# Substitutions in a minibinder against dihydroneopterin aldolase

The target was dihydroneopterin aldolase from Pseudomonadota, an enzyme of folate biosynthesis. The site lay along two helical stretches and their adjoining loops, facing the four strands of a 92-residue minibinder.

Target sequence: MVEYTILLEGLEVTIGLGIHDHERATPQRVAVSVWLTCAYDAVPADLIEAVVDYDYLRAGIRALAATRHIELQETLCEEVARLALAADPRVRSVKVRSMKLDVYPDARVGCEVERMRD

Starting binder: GKKKLSGVVLVEPKGKKYIVTVIIFDENGRIDAMPGFKIRKSAMPKEEIERKAEEKVKEIVEEGEVSEELLLEKFSEILSKDPNVVIKVWVN

Modelled complex:
């Protein structure tokens, strides 16, 4: 068994996120990062179909952001974690970080979760 | 059981292919399934892909049920016309 981490770092989306009135009125910039811990039976062959494909994760996160307002960053992270775990059965665990980019001029604030496959 | 479902289609270019993402989610906003596939640009115009995929999502939403078998069945017409199409189906 060999493990690799697949990384989608800093995917920016414009999304309705948060409980405050100004957040409900106007979508904001959020950076989403995902670390997928992938377990393979052996070192994968040099073929695209032999490895976990992150294209669908990126597209799924963008589609999620375009679909609806989400109240809590924790909820966003949980849904992204579900997408990432669903992407390939070889994904054993995921870490998801969301960062609101527009709250402060000199800092970013966000939420991070880690989830394991049962 | 019949669920109240919603769905969305996103079609994005990637090199010589389009990445087609479909999200099916329930009345609580939880993702219930995410079928995804890549379609070579030469096989079908983007607008036709969008139209066909939206039709299949509408059928799934109206039926109120989703499964891997149903997703493969509904999207088979789009998928089977090009040997270079890459298919992924995810169901919670």
């Amino acid at each position: 068994m060999v493990e690799y981490t697949i990384l989608l770092e800093g995917l920016e989306v414009t999304i309705g996120l948060g409980i405050h009135d100004h957040e409900r009125a106007t979508p904001q910039r959020v950076a989403v990062s995902v670390w997928l811990t992938c377990a393979y039976d052996a070192v994968p062959a040099d073929l695209i179909e032999a490895v976990v494909d992150y294209d669908y994760l990126r597209a799924g996160i963008r589609a999620l952001a375009a679909t609806r307002h989400i109240e809590l960053q924790e909820t966003l992270c949980e849904e992204v974690a579900r997408l990432a775990l669903a992407a390939d059965p070889r994904v054993r665990s995921v870490k998801v970080r969301s960062m609101k980019l527009d709250v402060y001029p000199d800092a970013r604030v966000g939420c991070e979760v880690e989830r394991m496959r049962d | 059981g019949k669920k109240k479902l919603s769905g969305v289609v996103l079609v994005e270019p990637k090199g010589k292919k389009y990445i087609v993402t479909v999200i099916i989610f329930d009345e609580n906003g939880r993702i219930d399934a995410m079928p995804g596939f890549k379609i070579r640009k030469s096989a079908m115009p983007k607008e036709e892909i969008e139209r066909k995929a939206e039709e299949k999502v509408k059928e799934i939403v109206e039926e109120g049920e989703v499964s891997e078998e149903l997703l493969l069945e509904k999207f088979s017409e789009i998928l089977s016309k090009d040997p270079n199409v890459v298919i992924k189906v995810w169901v919670n």

Every structure and binding outcome described here was computed, and none was measured in an experiment. Each step modified the current lead, initially the starting binder.

## Step 1: K38F

Binder K38, on strand 3, formed salt bridges with target D53 and D55, lay against D55 and Y56, and made a backbone hydrogen bond to Y56. The model indicated impaired binding for K38F, and the lead stayed. The variant could not be placed reliably, but phenylalanine cannot pair with aspartates, so the lost charge probably mattered.

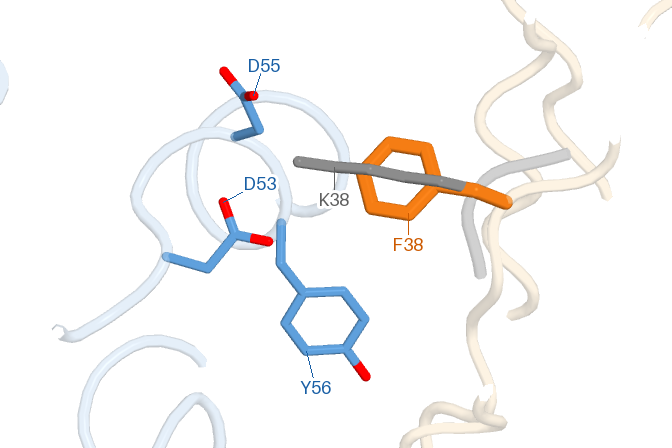
K38F beside target D53, D55 and Y56, with the old side chain gray, the new one orange and target residues blue. Here and below, any dashes link polar atoms that lie close in one sampled model; the description keeps to bonds found in a majority of the models.

## Step 2: I23E+R30E

Binder I23, on strand 2, rested on target G60 and A63, while loop residue R30 paired with target E79 near R82. Judged against the current lead, the predicted effect was reduced binding, and the pair was dropped. No dependable pose emerged. Burying a carboxylate against glycine and alanine was a plausible cost, although neither substitution was tested alone.

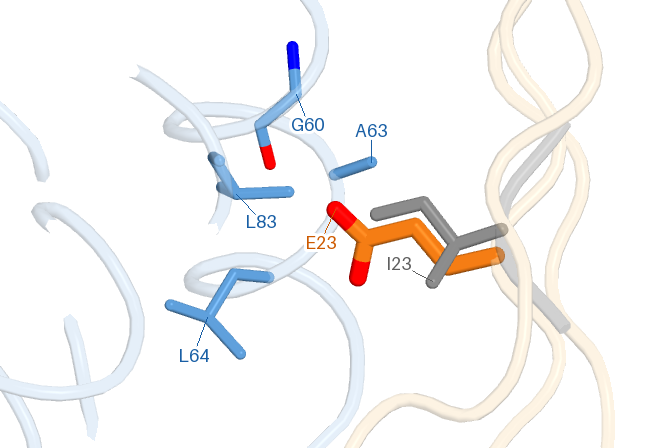
I23E with target G60, A63, L64 and L83.

## Step 3: E12R+I23V+F25Q

Binder E12, on strand 1, bridged to target R58 and R62. On strand 2, I23 covered target G60 and A63, and F25 met target T67. The predicted change in binding was a large decrease, so the lead stood. The binding geometry was uncertain, but an arginine facing two arginines could have been repelled, and the other substitutions may have thinned the nonpolar contact.

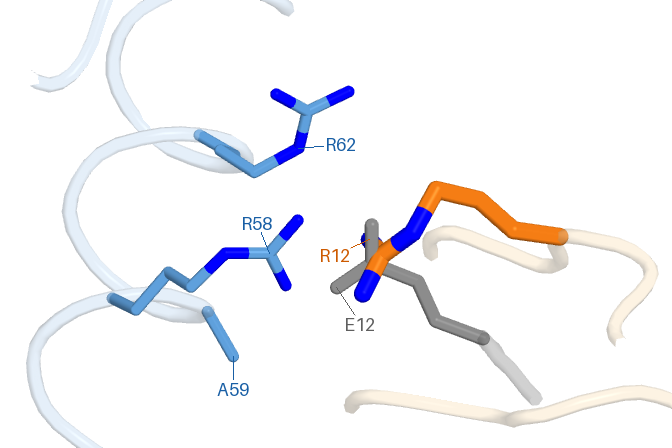
E12R with target R58, A59 and R62.

## Step 4: I23M+F25I

Both substitutions fell on strand 2, where I23 touched target G60 and A63 and F25 touched target T67. The variant did essentially nothing to predicted binding and was not kept. Binder M23 reached target A63 and L64, while I25 and the unchanged V8 both met target T67. This patch appeared to tolerate different hydrophobic shapes.

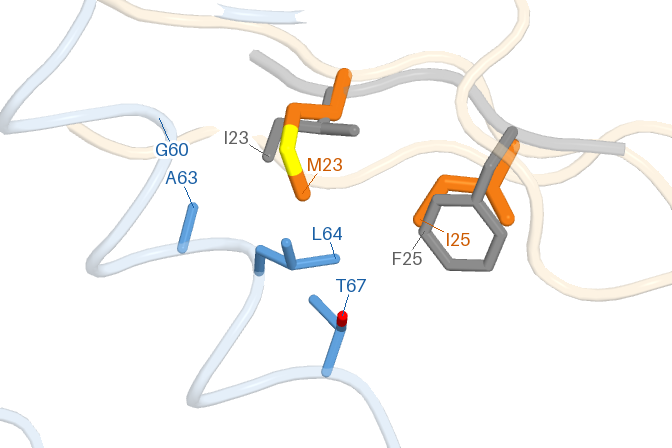
I23M+F25I with target G60, A63, L64 and T67.

## Step 5: I31D+K88V

Binder loop residue I31 leaned on target L83 and made a backbone hydrogen bond to R82. Binder K88, on strand 4, lay against target Y56, bonded to the A87 backbone and paired with D88. The model returned greatly impaired binding, and the lead was retained. No trustworthy pose was found. A charge beside leucine, or the loss of lysine's reach and polar tip, could each have been costly.

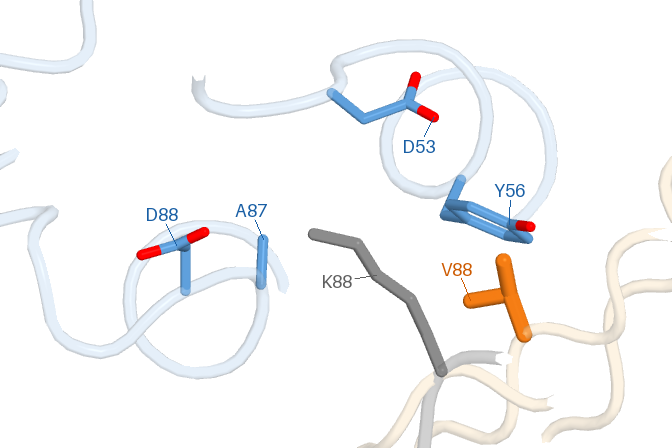
K88V, with the variant laid onto the earlier design's pose, beside target D53, Y56, A87 and D88.

## Step 6: K14L+I23L

Binder K14, on strand 1, lay against target D55 and formed a salt bridge with it, while binder I23 sat over target G60 and A63. The predicted effect on binding was a large improvement, and this became the current lead.

Binder L14 still touched target D55, and L23 met target A63 and L64. Binder I19 gained target A59 and F25 gained target L64, although the E12 bridge to target R58 and the K88 bond to target A87 disappeared. Better nonpolar packing plausibly outweighed the polar losses. Methionine at 23 had reached the same partners in a neutral variant, so leucine's shape, K14L or both may have made the difference.

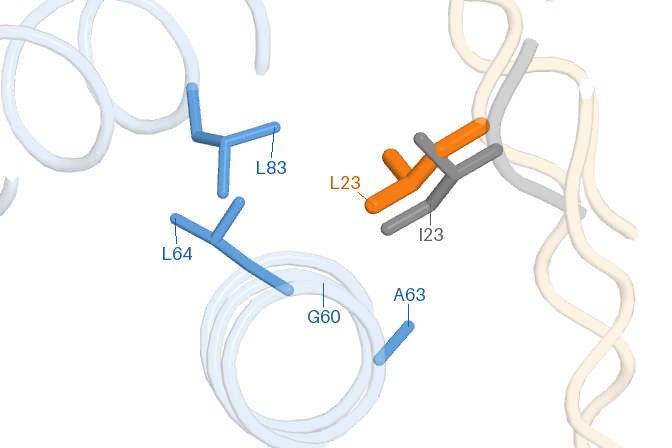
I23L with target G60, A63, L64 and L83.

## Step 7: L14F+M44I

Binder L14 rested on target D55, whereas loop residue M44 had no lasting target contact. Computed binding showed no real change, and the lead stayed. Binder F14 also touched D55, and I44 remained out of contact. The larger ring apparently found nothing more to cover.

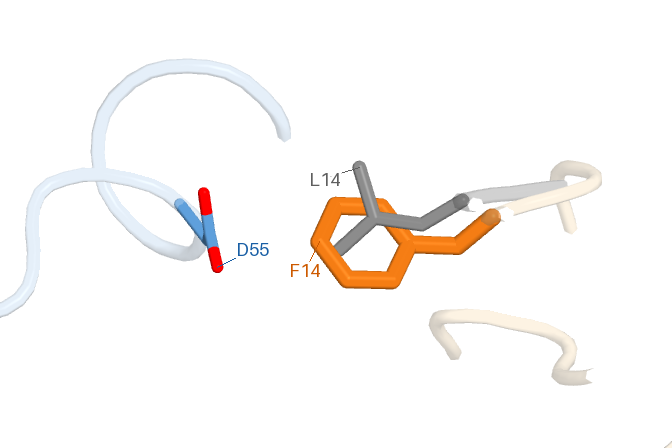
L14F with target D55.

## Step 8: R30E+G36F

Binder R30 paired with target E79 and lay against R82, while G36, on the binder's strand 3, only grazed target Y56. The variant sharply reduced predicted binding and was discarded.

Binder E30 now paired with target R82 but sat near E79, exchanging one repulsion for another. Binder F36 covered target D55, Y56 and A59, while L14 lost D55 and I19 lost Y56 and A59. The ring may have displaced useful packing, though R30E could also have contributed.

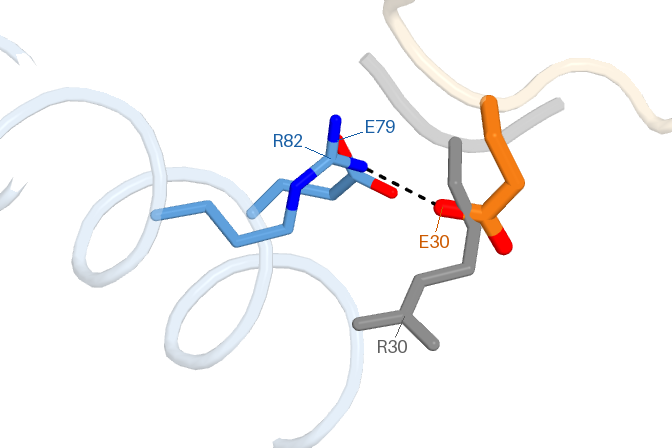
R30E with target E79 and R82.

## Step 9: F25H+K38R+W90Y

Binder F25 covered target L64 and T67, K38 bridged to target D53 and D55, and W90, on strand 4, touched target A86. The model indicated impaired binding, leaving the lead in place. Binder H25 kept only T67, R38 preserved both salt bridges and hydrogen-bonded to target Y56, and Y90 reached target Y56, A86 and A87. Binder I19 lost target A59, but with gains elsewhere, the contacts did not clearly explain the decline.

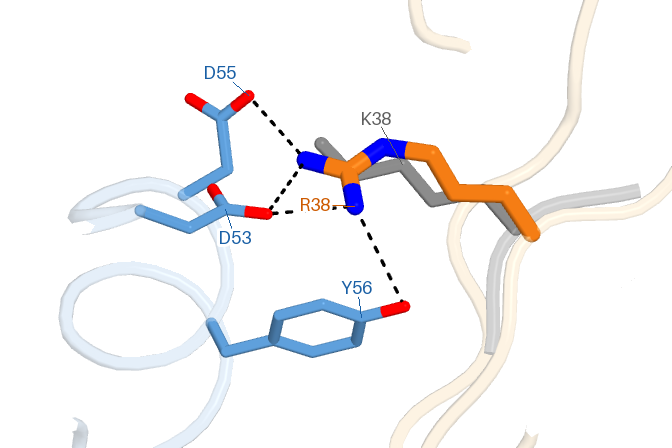
K38R with target D53, D55 and Y56.

## Step 10: F25T

This substitution removed the binder ring lying on target L64 and T67. Against the current lead, its predicted effect was neutral, and it was not adopted. Binder T25 made no persistent contact, and G29 lost its backbone hydrogen bond to target R68. That edge of the interface seemed to contribute little.

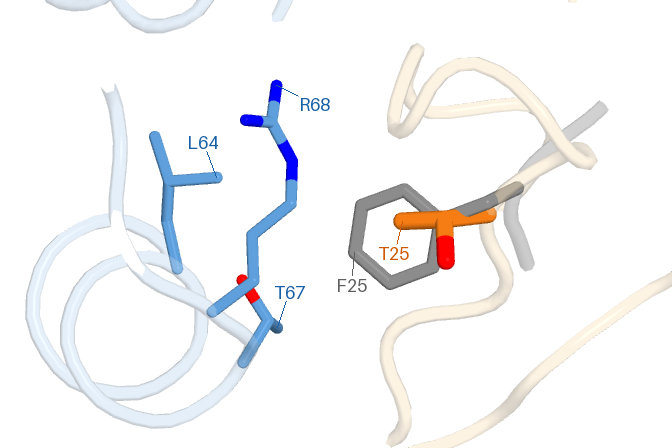
F25T with target L64, T67 and R68.

## Step 11: V8L+I31S+K38N

Binder V8, on strand 1, brushed target T67, I31 nestled against target L64 and L83, and K38 paired with target D53 and D55. The computed change in binding was a steep decrease, so the lead stood.

Binder L8 spread over target A63, A66 and T67. Binder S31 kept the backbone bonds to target E79 and R82 and added a bond to E79, but lost both leucines, while N38 had no stable partner. The lost packing and salt bridges probably outweighed the additions.

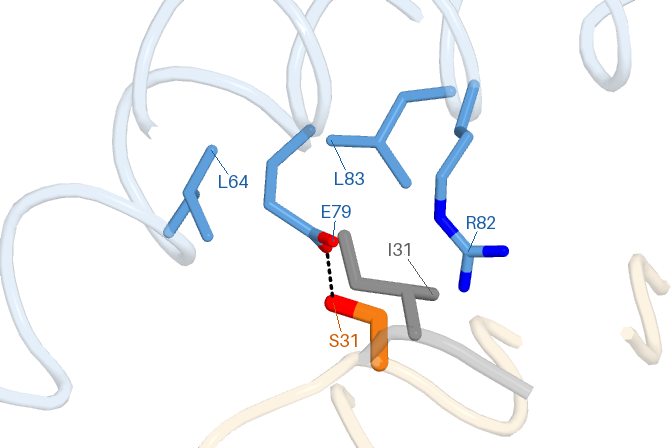
I31S with target L64, E79, R82 and L83.

## Step 12: E73S+V86N

Binder E73, on helix 2, had no regular target contact, and V86, on strand 4, just skimmed target Y56. The variant left predicted binding about where it was and was set aside. Binder S73 stayed off the interface and N86 remained marginal, which likely explained the indifference.

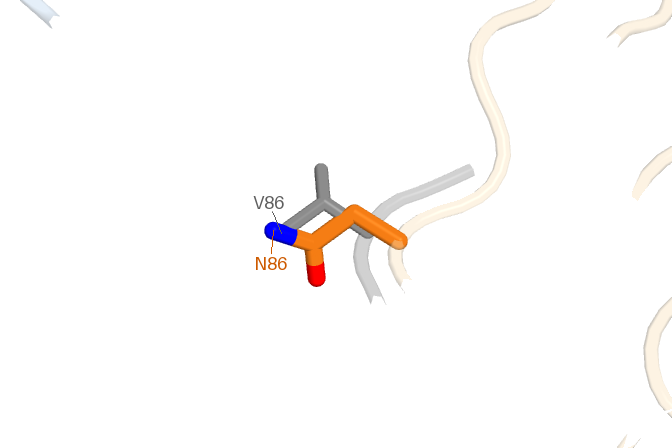
V86N, with no target residue close enough to be drawn.

## Step 13: F37I+V86S+W90I

Binder F37, on strand 3, and V86 both grazed target Y56, while binder W90 rested on target A86. The model reported improved binding, and all three substitutions entered the current lead.

Binder I37 remained peripheral, S86 hydrogen-bonded to target Y56, and I90 covered target A86 and A87. Binder K88 regained its bond to the target A87 backbone, T21 reached target A63, and M34 reached target G60. Smaller side chains may have let the sheet settle more closely, but no single substitution could be credited.

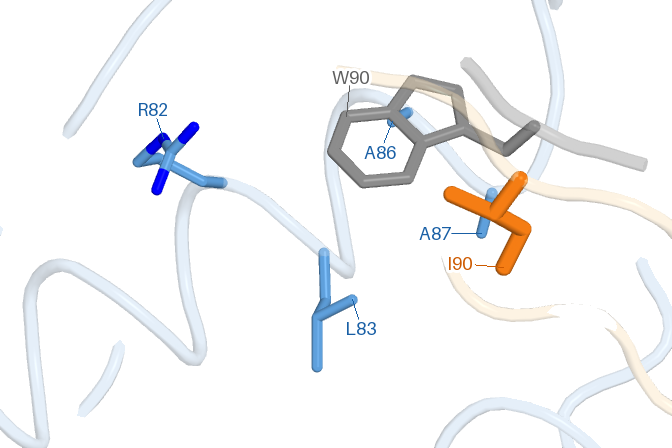
W90I with target R82, L83, A86 and A87.

## Step 14: V8T

In the current lead, binder V8 lay against target T67. The effect of V8T on modelled binding was neutral, and valine stayed. Threonine kept the same contact, presumably because it has nearly the same branched shape.

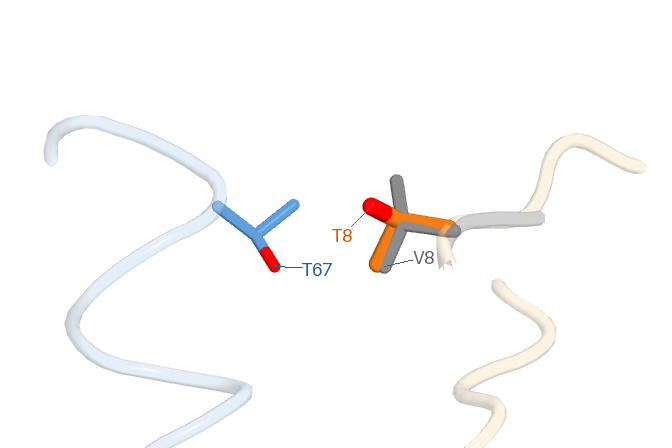
V8T with target T67.

## Step 15: I87L+K88I

On the binder's strand 4, I87 scarcely reached target Y56, while K88 lay along that ring and bonded to the target A87 backbone. The predicted change was a large drop in binding, and the pair was rejected. Neither new residue held a contact, and the binder shifted, with V8 losing target T67 and L10 losing target A63. Together with step 5, this suggested that K88 helped set the pose, although it was never changed alone.

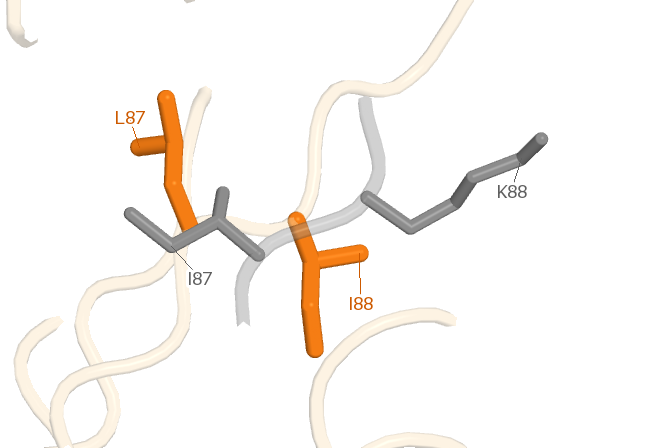
I87L+K88I, with the old binder laid onto the new pose and no target residue close enough to be drawn.

## Step 16: P35L

Binder P35, on strand 3, had no sustained contact with the target. The variant improved predicted binding and became the current lead.

Binder L35 made no steady contact either. Binder L10 picked up target R62, while M34 lost target G60, S86 its bond to target Y56, and I90 its contact with target A87. These contacts did not explain the gain. Proline lacks an amide hydrogen and often distorts strands, so replacing it may have helped the sheet itself.

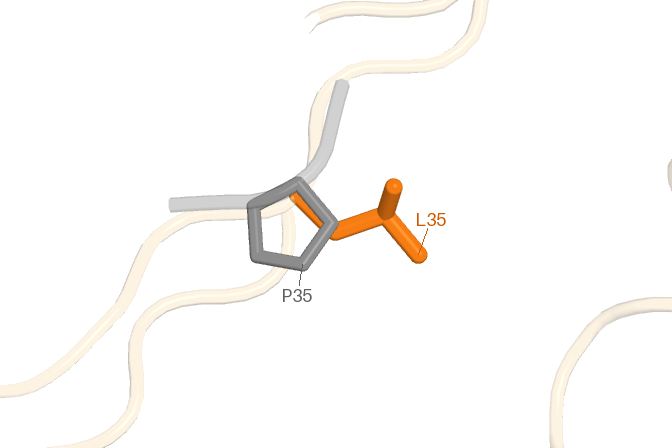
P35L, with no target residue close enough to be drawn.

## Step 17: I37Y+K38N+S86H

Binder I37 and S86 lightly touched target Y56, and binder K38 held its salt bridges to target D53 and D55. The model gave impaired binding, and the lead was kept. Binder Y37 and N38 only brushed Y56, although H86 lay against it and made a backbone hydrogen bond. Binder I19 also lost target D55 and A59. The missing salt bridges were again a likely cost.

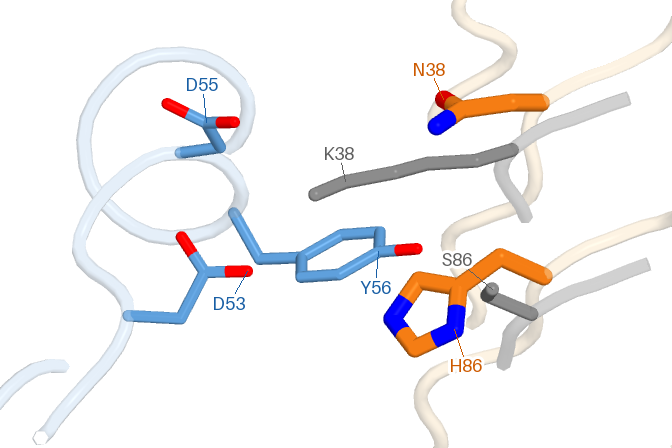
K38N+S86H with target D53, D55 and Y56.

## Step 18: L10S+K16D+I90Y

Binder L10, on strand 1, covered target R62 and A63, loop residue K16 had no stable target partner, and I90 touched target A86. Against the current lead, the predicted effect was neutral, and the lead stayed. Binder S10 hardly reached A63 and D16 remained free, while Y90 kept A86 and, along with binder N92, hydrogen-bonded to target R82. The new bonds may have offset the lost packing.

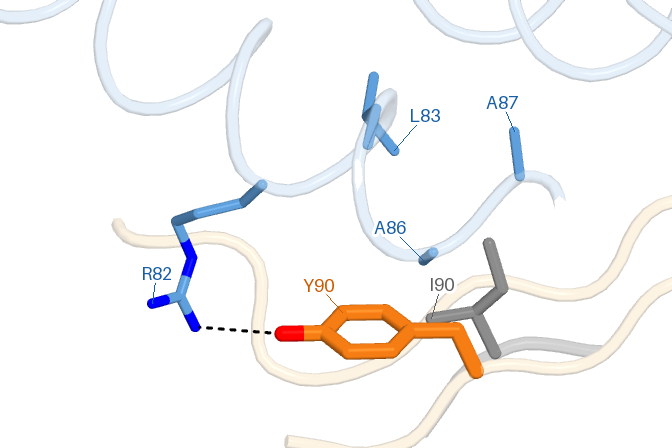
I90Y with target R82, L83, A86 and A87.

## What this target wants from a binder

The best design came from step 16 and carried K14L+I23L+P35L+F37I+V86S+W90I. Its predicted binding was far better than that of the start, and its interface was modelled with confidence.

Final binder: GKKKLSGVVLVEPLGKKYIVTVLIFDENGRIDAMLGIKIRKSAMPKEEIERKAEEKVKEIVEEGEVSEELLLEKFSEILSKDPNVSIKVIVN

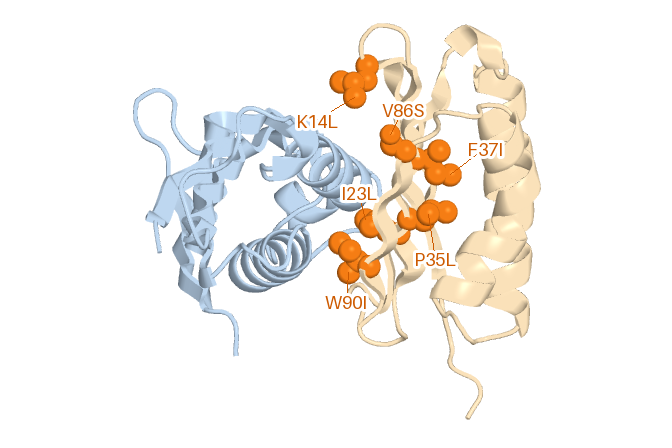
The final complex, with the target pale blue, the binder pale orange and side chains that differ from the start as orange spheres.

The predictions favored lysine at binder position 38, facing target D53 and D55, and at 88, against target Y56 and the A87 backbone. Every variant replacing either ranked lower, even one with arginine at 38, though only K38F was tested alone.

They also favored aliphatic packing along the target helices: binder L14 on target D55, L23 on target A63 and L64, I31 on target L83, and I90 on target A86. Binder I19, T21 and M34 completed that surface but were never varied. The best design also kept binder E12 paired with target R62 and R30 with target E79, and leucine was preferred to proline at binder position 35.

Binder positions 8 and 25 tolerated threonine. The changes to avoid, inferred from combined substitutions, were acidic residues at 23 or 31, charge reversals at 12 or 30, a small polar residue at 31, and a bulky ring at 36.